# Editing a minibinder against a DUF4367 domain

Let us begin with a tryptophan. It sat in a strand of our target, a DUF4367 domain-containing protein from Synergistaceae, where several side chains of a 94-residue minibinder gathered around it. Every structure and outcome you will meet here was computed, and none was measured in an experiment.

The target: MKMRKIIAAAAATALLSAGAPAAAALPDIEGWRNGEIRETKLEAISGSKGTWTERDYRTSGGARLHAVLMQGAGPKGWEITQTNAEDGEISGGESAENLTIAGRPALLEFRPVLGRSITVKLDAENVLTLESKNAEKEEIIAAAEIIVKKMR

The starting binder: DDDDDDDEEEARRVLRRIVRAIIRLLKKLKKLKKDDDDDDDDDEIKDILRRLIALLRRLRRFAKSIPRSVSTWIIRFIEFMIGALVAIIEELEN

The predicted pose of the binder on its target:
């Protein structure tokens, strides 16, 4: 009877579909002042529906960064690199630029007074944002590269 | 550090209160589903979640209408919360 072979093949297939490991938290960076991690989880019946993780950094060059890692259903489906700015068009000295950070799509934004931010789409359900009032363009780009590479 | 922006601090305070309310509601939801079933309590909770989503959308619109007063991560947080709550409602409807 072929039924036992079909059932065994289905069982083997199910065993091969292991879940992905948990994403790394916002990492310690050597030489930086690494603030405390603050995490907010939204739990539902079928597990977490989202995790919001924050961390403040001060780089070795003195840039002050506010880092946010957004995971799960919250950032799912966001089109980070397809807009010039989160609120739409460039105006009033604001600017936006698509770029790549550690091989991932990213959006660099500048808003007078508020400074610069980089949003990196790590994957379909993971988005990182760095924001700084005092970092120059190249500083926040370099910082994003360091953080994203360490998260691997 | 020049962050004596009273509007931004007030927005952070309002958001923290909203987040705490959402967390309490989700804990209540988890307890109800653990005890049970797909009854009238689910409908009441979904209605509250929809009202919270509506409040978050109004807060987002207000924050975007005030130029230079609200940091980007606050806007991202509001958007994150909306997305997560929508997903929770969809789970309850299945």
């Amino acid at each position: 009877m072929k039924m036992r072979k079909i059932i065994a093949a289905a069982a083997a297939t199910a065993l091969l579909s292991a879940g992905a490991p948990a994403a790394a938290a916002l990492p310690d960076i050597e030489g930086w002042r690494n603030g405390e991690i603050r995490e907010t989880k939204l739990e539902a019946i079928s597990g977490s529906k989202g995790t919001w993780t924050e961390r403040d950094y001060r780089t070795s060059g003195g840039a002050r960064l506010h880092a946010v890692l957004m995971q799960g259903a919250g950032p799912k489906g966001w089109e980070i690199t397809q807009t010039n700015a989160e609120d739409g068009e460039i105006s009033g000295g604001e600017s936006a630029e698509n770029l790549t950070i550690a091989g991932r799509p990213a959006l660099l934004e500048f808003r007078p007074v508020l400074g610069r931010s980089i949003t990196v789409k790590l994957d379909a359900e993971n988005v990182l944002t760095l924001e700084s009032k005092n970092a120059e363009k190249e500083e926040i780009i370099a910082a994003a590269e360091i953080i994203v590479k360490k998260m691997r | 550090d020049d962050d004596d922006d009273d509007d931004e601090e007030e927005a952070r305070r309002v958001l923290r209160r909203i987040v705490r309310a959402i967390i309490r509601l989700l804990k209540k939801l988890k307890k109800l589903k653990k005890d049970d079933d797909d009854d009238d309590d689910d409908d009441e909770i979904k209605d509250i979640l929809r009202r919270l989503i509506a409040l978050l959308r109004r807060l987002r619109r207000f924050a975007k209408s005030i130029p230079r007063s609200v940091s980007t991560w606050i806007i991202r947080f509001i958007e994150f919360m909306i997305g997560a709550l929508v997903a929770i409602i969809e789970e309850l409807e299945n």

That tryptophan was the target's Trp52, and the binder's third helix met it with Trp73, Arg76, Phe77 and Phe80. The loop before that helix lay near target Arg111, while the helix's far end reached target Lys49. A script chose the edits, making each mutant from the best design so far.

## D36G

The first mutant, D36G, was predicted to be neutral for binding. Asp36 sat in a binder loop with no lasting hold on the target, and glycine had none either. The pose shifted and binder Phe80 picked up target Leu42, to no clear benefit, so the edit was not kept.

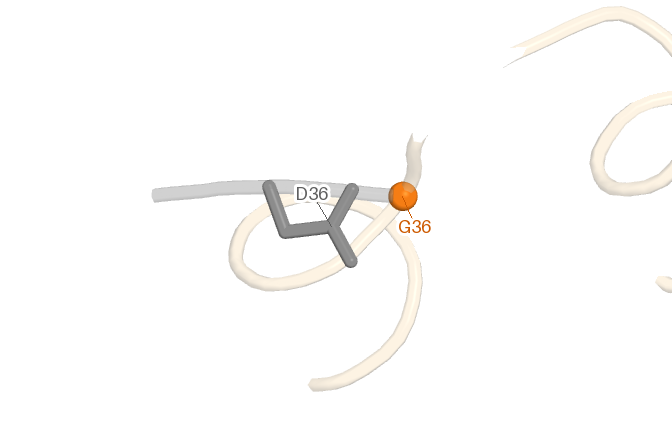
The D36G site, with the old side chain in gray and the new residue in orange; target residues, blue in other close-ups, were too distant to draw. Here and below, any dashes link polar atoms that lie close in one sampled model; the text follows the consensus of the predictions, so the two can differ.

## E91L

E91L seemed, in the prediction, to hurt binding. Near the end of the third helix, binder Glu91 had made a hydrogen bond to target Ser46 and a salt bridge to target Lys49. A leucine side chain can make neither, which may be why the mutant could not be placed reliably on the target. Glu91 stayed.

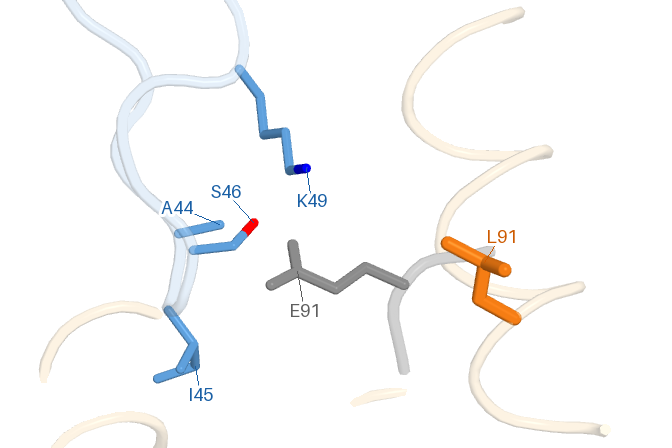
E91L laid onto the earlier pose, beside target Ala44, Ile45, Ser46 and Lys49.

## E91H

After E91H, the binder was expected to bind more loosely. Again no trustworthy pose emerged. Histidine can form hydrogen bonds but lacks glutamate's negative charge, so polarity alone was apparently not enough beside target Ser46 and Lys49. This edit was dropped too.

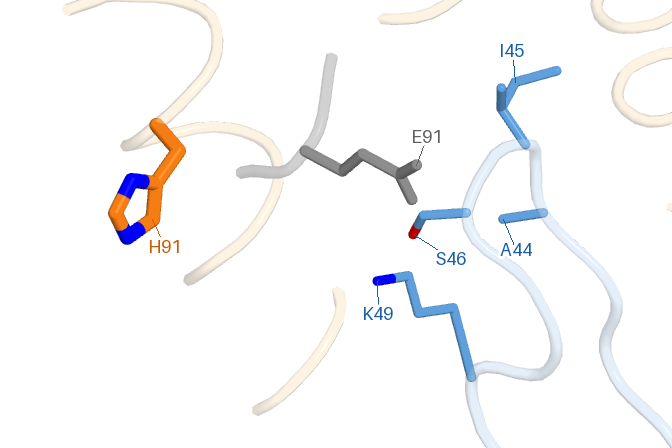
E91H overlaid on the earlier pose, near target Ser46 and Lys49.

## I45V

The computed effect of I45V was neutral. This was the binder's own Ile45, in the second helix, and neither it nor the smaller valine kept in touch with the target. Binder Phe80 again reached target Leu42 in a shifted pose, and the starting sequence remained the best design so far.

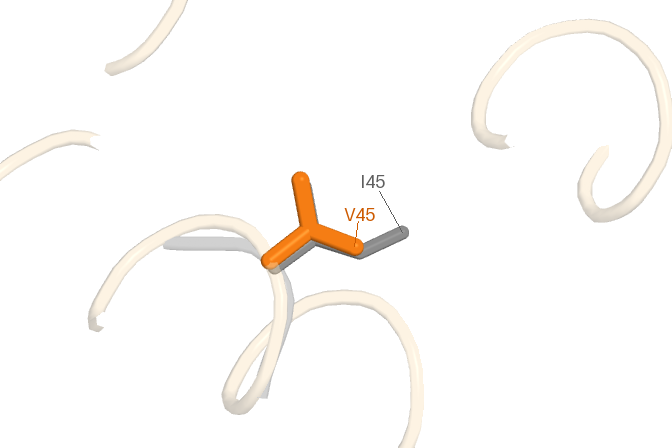
I45V, with the old binder laid onto the new pose and no target residue near enough to draw.

## I88Q

I88Q appeared to weaken predicted binding. Ile88, on the binder's third helix, had rested against target Ala44 and Lys49, whereas the mutant had no dependable pose. Remember that lysine has a long hydrocarbon stem beneath its charge. That stem and the alanine plausibly suited a nonpolar neighbor better than glutamine. Ile88 was retained.

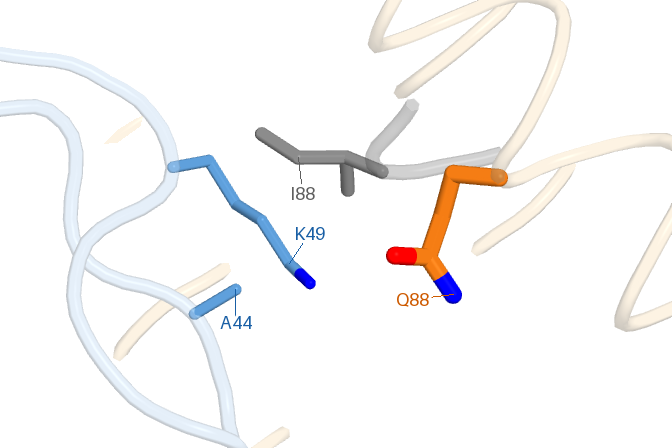
I88Q placed on the earlier pose, with target Ala44 and Lys49.

## F80M

After F80M, the modelled binder likely bound tighter. In the middle of the third helix, Phe80 had touched target Gly50, Thr51, Trp52, Met70, Gly74, Pro75 and Trp78. Methionine let go of the stretch from Gly50 to Trp52, kept the rest and reached target Val127. We might infer that a flexible chain fitted this hydrophobic pocket better than a rigid ring.

Notice that the pose moved too. Binder Arg68 gained a salt bridge to target Glu94 and a backbone hydrogen bond to target Arg111, while binder Trp73 traded target Trp52 for Val68. Binder Arg76 and Glu79 lost their packing against target Met70 and Trp78, respectively. The benefit may therefore have extended beyond the pocket. F80M was carried forward.

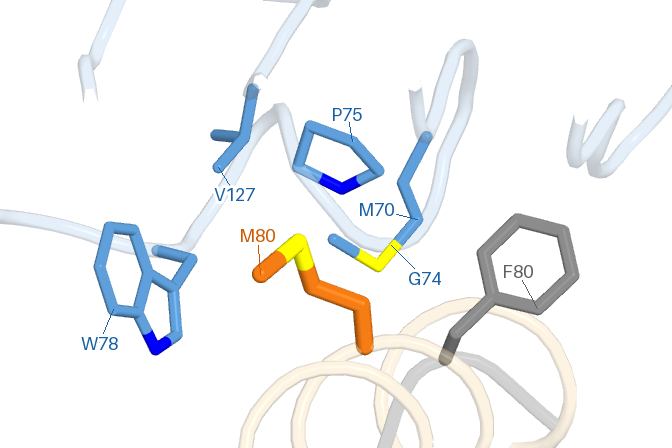
F80M, with the old binder laid onto the new pose, among target Met70, Gly74, Pro75, Trp78 and Val127.

## M81F

For M81F, the predicted effect on binding was strongly unfavorable. Binder Met81, next along the helix, had nestled against target Leu42 and Trp52. With phenylalanine there was no convincing pose, perhaps because that space could not accommodate a broad, stiff ring. Met81 stayed.

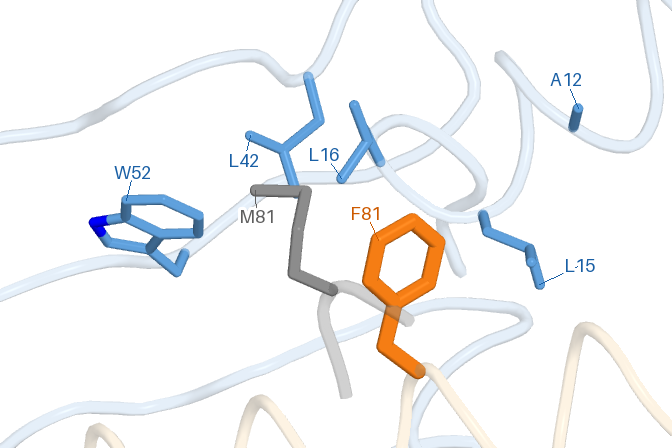
M81F with target Ala12, Leu15, Leu16, Leu42 and Trp52.

## K30W

K30W seemed to hurt computed binding badly. Lys30, in the binder's first helix, had only grazed target Ala12, and the mutant's placement was uncertain. Losing so faint a contact hardly explained the drop, though added bulk or lost charge might have mattered. The edit was discarded.

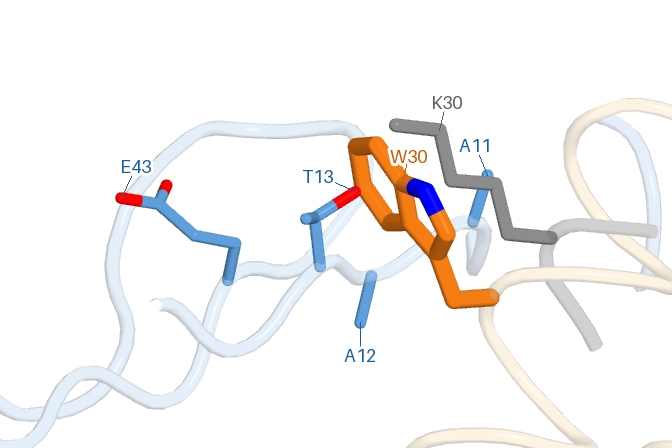
K30W laid onto the earlier pose, near target Ala11, Ala12, Thr13 and Glu43.

## F62I

After F62I, the binder was predicted to bind far more loosely. Neither residue at this second-helix position made sustained contact with the target, yet the pose changed. Binder Arg68 lost its bonds to target Glu94 and Arg111 and leaned on Val113 instead. Binder Leu26 left target Leu42, and binder Trp73 returned to target Trp52. Possibly Phe62 had braced the binder from within, and it was kept.

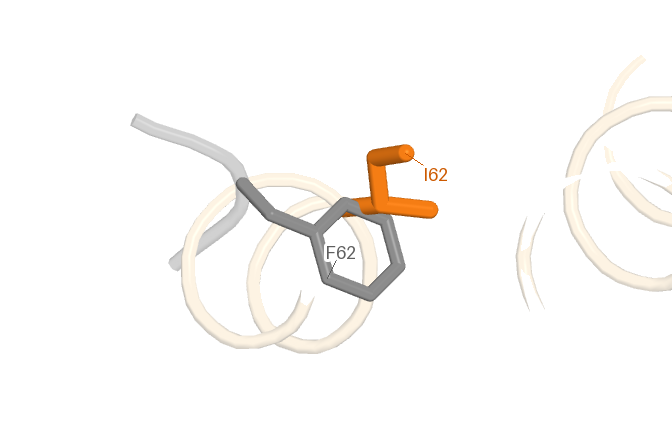
F62I, with the old binder overlaid on the new pose and no target residue within drawing distance.

## D42K

The modelled effect of D42K was highly unfavorable for binding. Asp42, in the binder's second helix, had no regular partner on the target, yet reversing its charge left no reliable pose. The contacts did not explain this result, and the edit was set aside.

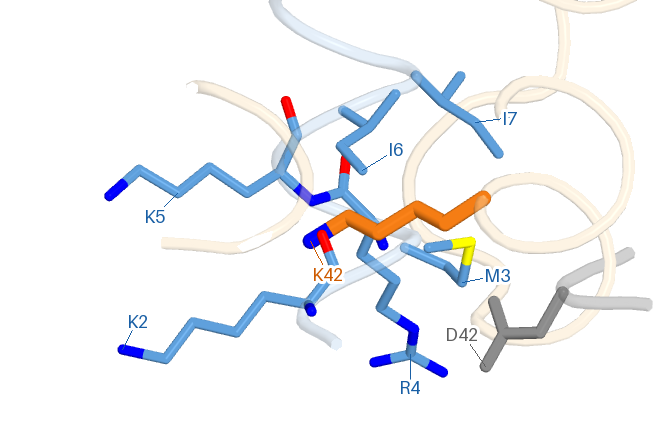
D42K placed on the earlier pose, with target residues Lys2 through Ile7.

## T72I

T72I seemed to help predicted binding. At the start of the third helix, binder Thr72 had hydrogen-bonded to target Arg111 and touched Ser117. Isoleucine gave up that bond and lay against target Glu109, Arg111 and Ser117, preserving the backbone hydrogen bond to target Glu131. The stems of those charged side chains probably offered useful nonpolar surface.

The gain came even though the shifted pose brought binder Arg68 close to the like charge of target Arg111 and broke binder Val70's backbone hydrogen bond to that arginine. The best design so far now carried T72I/F80M.

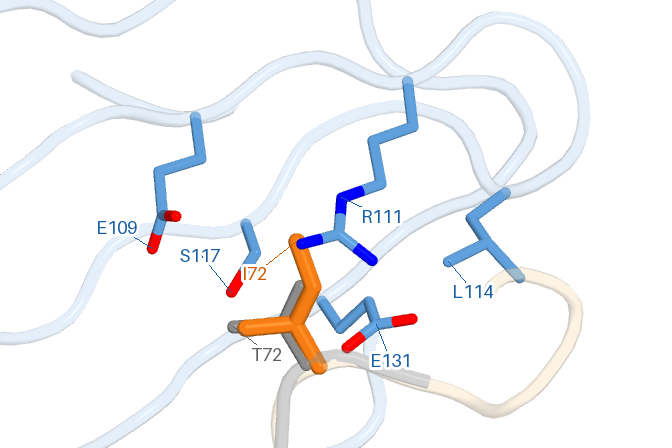
T72I among target Glu109, Arg111, Leu114, Ser117 and Glu131.

## M80F

After M80F, much looser binding was expected. The restored phenylalanine recovered its contacts with target Gly50, Thr51 and Trp52 but lost Val127. As the pose moved, binder Val70 and Glu79 regained their old contacts, while binder Arg68 parted from target Glu94 and binder Ile72 from target Glu109. The preference for methionine thus held in a second background, and Met80 stayed.

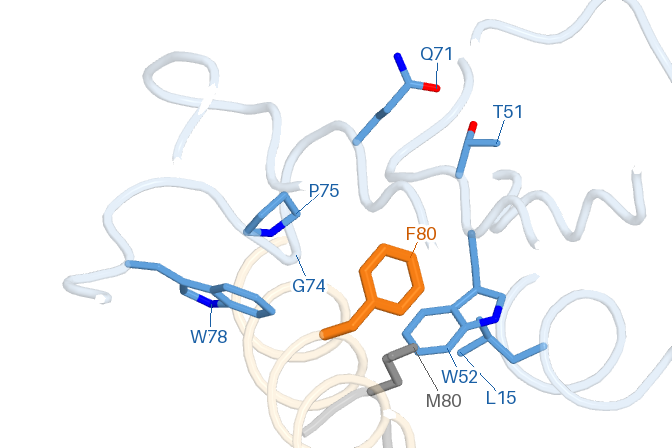
M80F, with the old binder laid onto the new pose, near target residues including Thr51, Trp52, Gly74, Pro75 and Trp78.

## S71N

For S71N, the computed effect was very unfavorable for binding. Ser71, in the binder loop before the third helix, had hydrogen-bonded to target Glu131. Asparagine merely rested against that glutamate in a shifted pose. Whether the lost bond mattered was unclear; the larger polar side chain may simply have fitted poorly. The edit was not adopted.

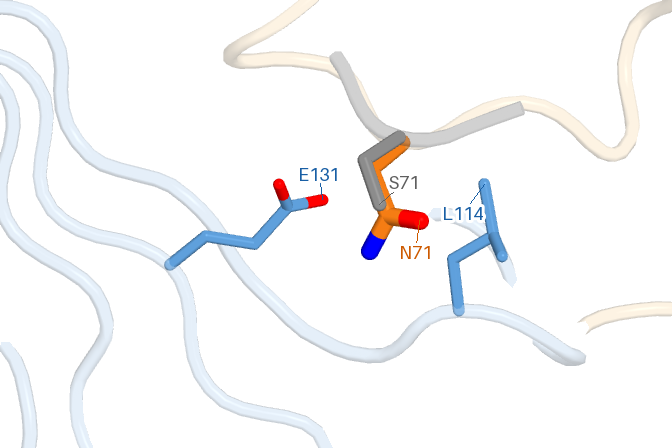
S71N beside target Leu114 and Glu131.

## L29F

L29F appeared to do great harm to modelled binding. From the binder's first helix, both leucine and phenylalanine touched target Ile45. In the altered pose, however, binder Phe77 reached target Met70, and binder Arg68 exchanged its salt bridge with target Glu94 for contact with Val113. The larger ring may have nudged the binder out of a better arrangement. Leu29 was retained.

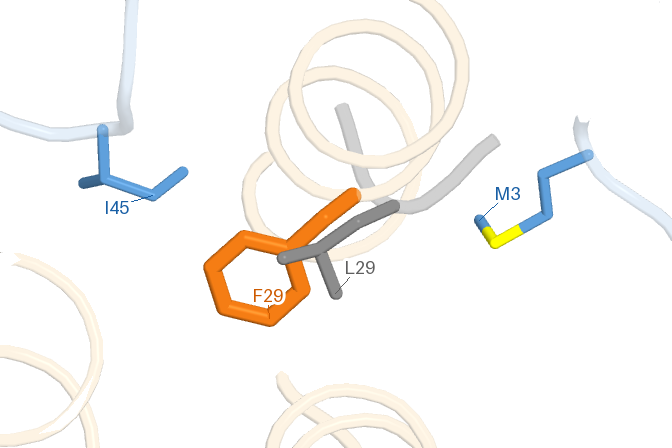
L29F with target Met3 and Ile45.

## S71P

After S71P, the binder was predicted to bind far more tightly. Proline surrendered serine's hydrogen bond to target Glu131 and settled against target Leu114. Target Trp52 also gained a backbone hydrogen bond with binder Phe77 and contact with binder Met80.

Since asparagine had lost the same bond to Glu131, that loss alone could not account for both outcomes. More plausibly, proline supplied a compact nonpolar surface and stiffened the entry to the helix. The edit was kept.

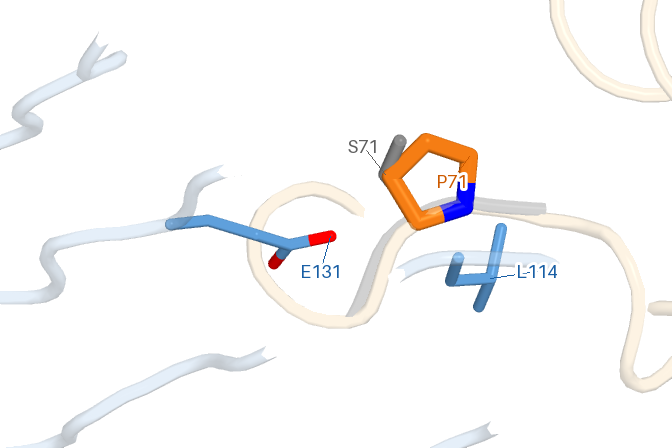
S71P beside target Leu114 and Glu131.

## S71P/T72I/F80M

The best design overall carried S71P/T72I/F80M. Its predicted binding was far better than the starting binder's, and its interface was modelled with confidence.

The final binder: DDDDDDDEEEARRVLRRIVRAIIRLLKKLKKLKKDDDDDDDDDEIKDILRRLIALLRRLRRFAKSIPRSVPIWIIRFIEMMIGALVAIIEELEN

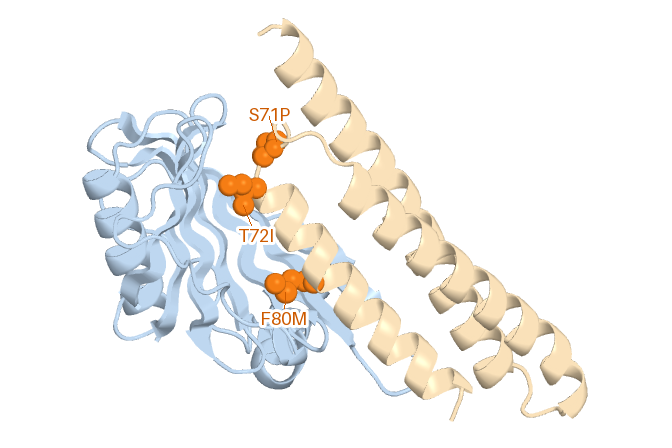
The whole final complex, with the target pale blue, the binder pale orange and the S71P/T72I/F80M side chains as orange spheres.

So what did this target want? The predictions favored a helix laid across its Trp52, with flexible methionines at binder positions 80 and 81, one in the pocket around target Met70, Trp78 and Val127, the other against target Leu42. Binder Trp73, Phe77 and Arg76, the last paired with target Glu109, completed this center, although no edit tested them.

At the helix entrance, the predictions favored nonpolar shapes: binder Pro71 against target Leu114, and binder Ile72 against target Glu109 and Arg111. At the far end, they favored the binder's hydrophobic Ile88 and negatively charged Glu91 beside target Lys49. The salt bridge from binder Arg68 to target Glu94 also looked worth preserving, since several poorer mutants lost it, though its contribution was never isolated.

Finally, the predictions argued against phenylalanine at binder positions 29, 80 and 81, tryptophan at 30, asparagine at 71, glutamine at 88, and leucine or histidine at 91. They also favored keeping binder Phe62 and Asp42, where edits were costly even though neither residue held on to the target.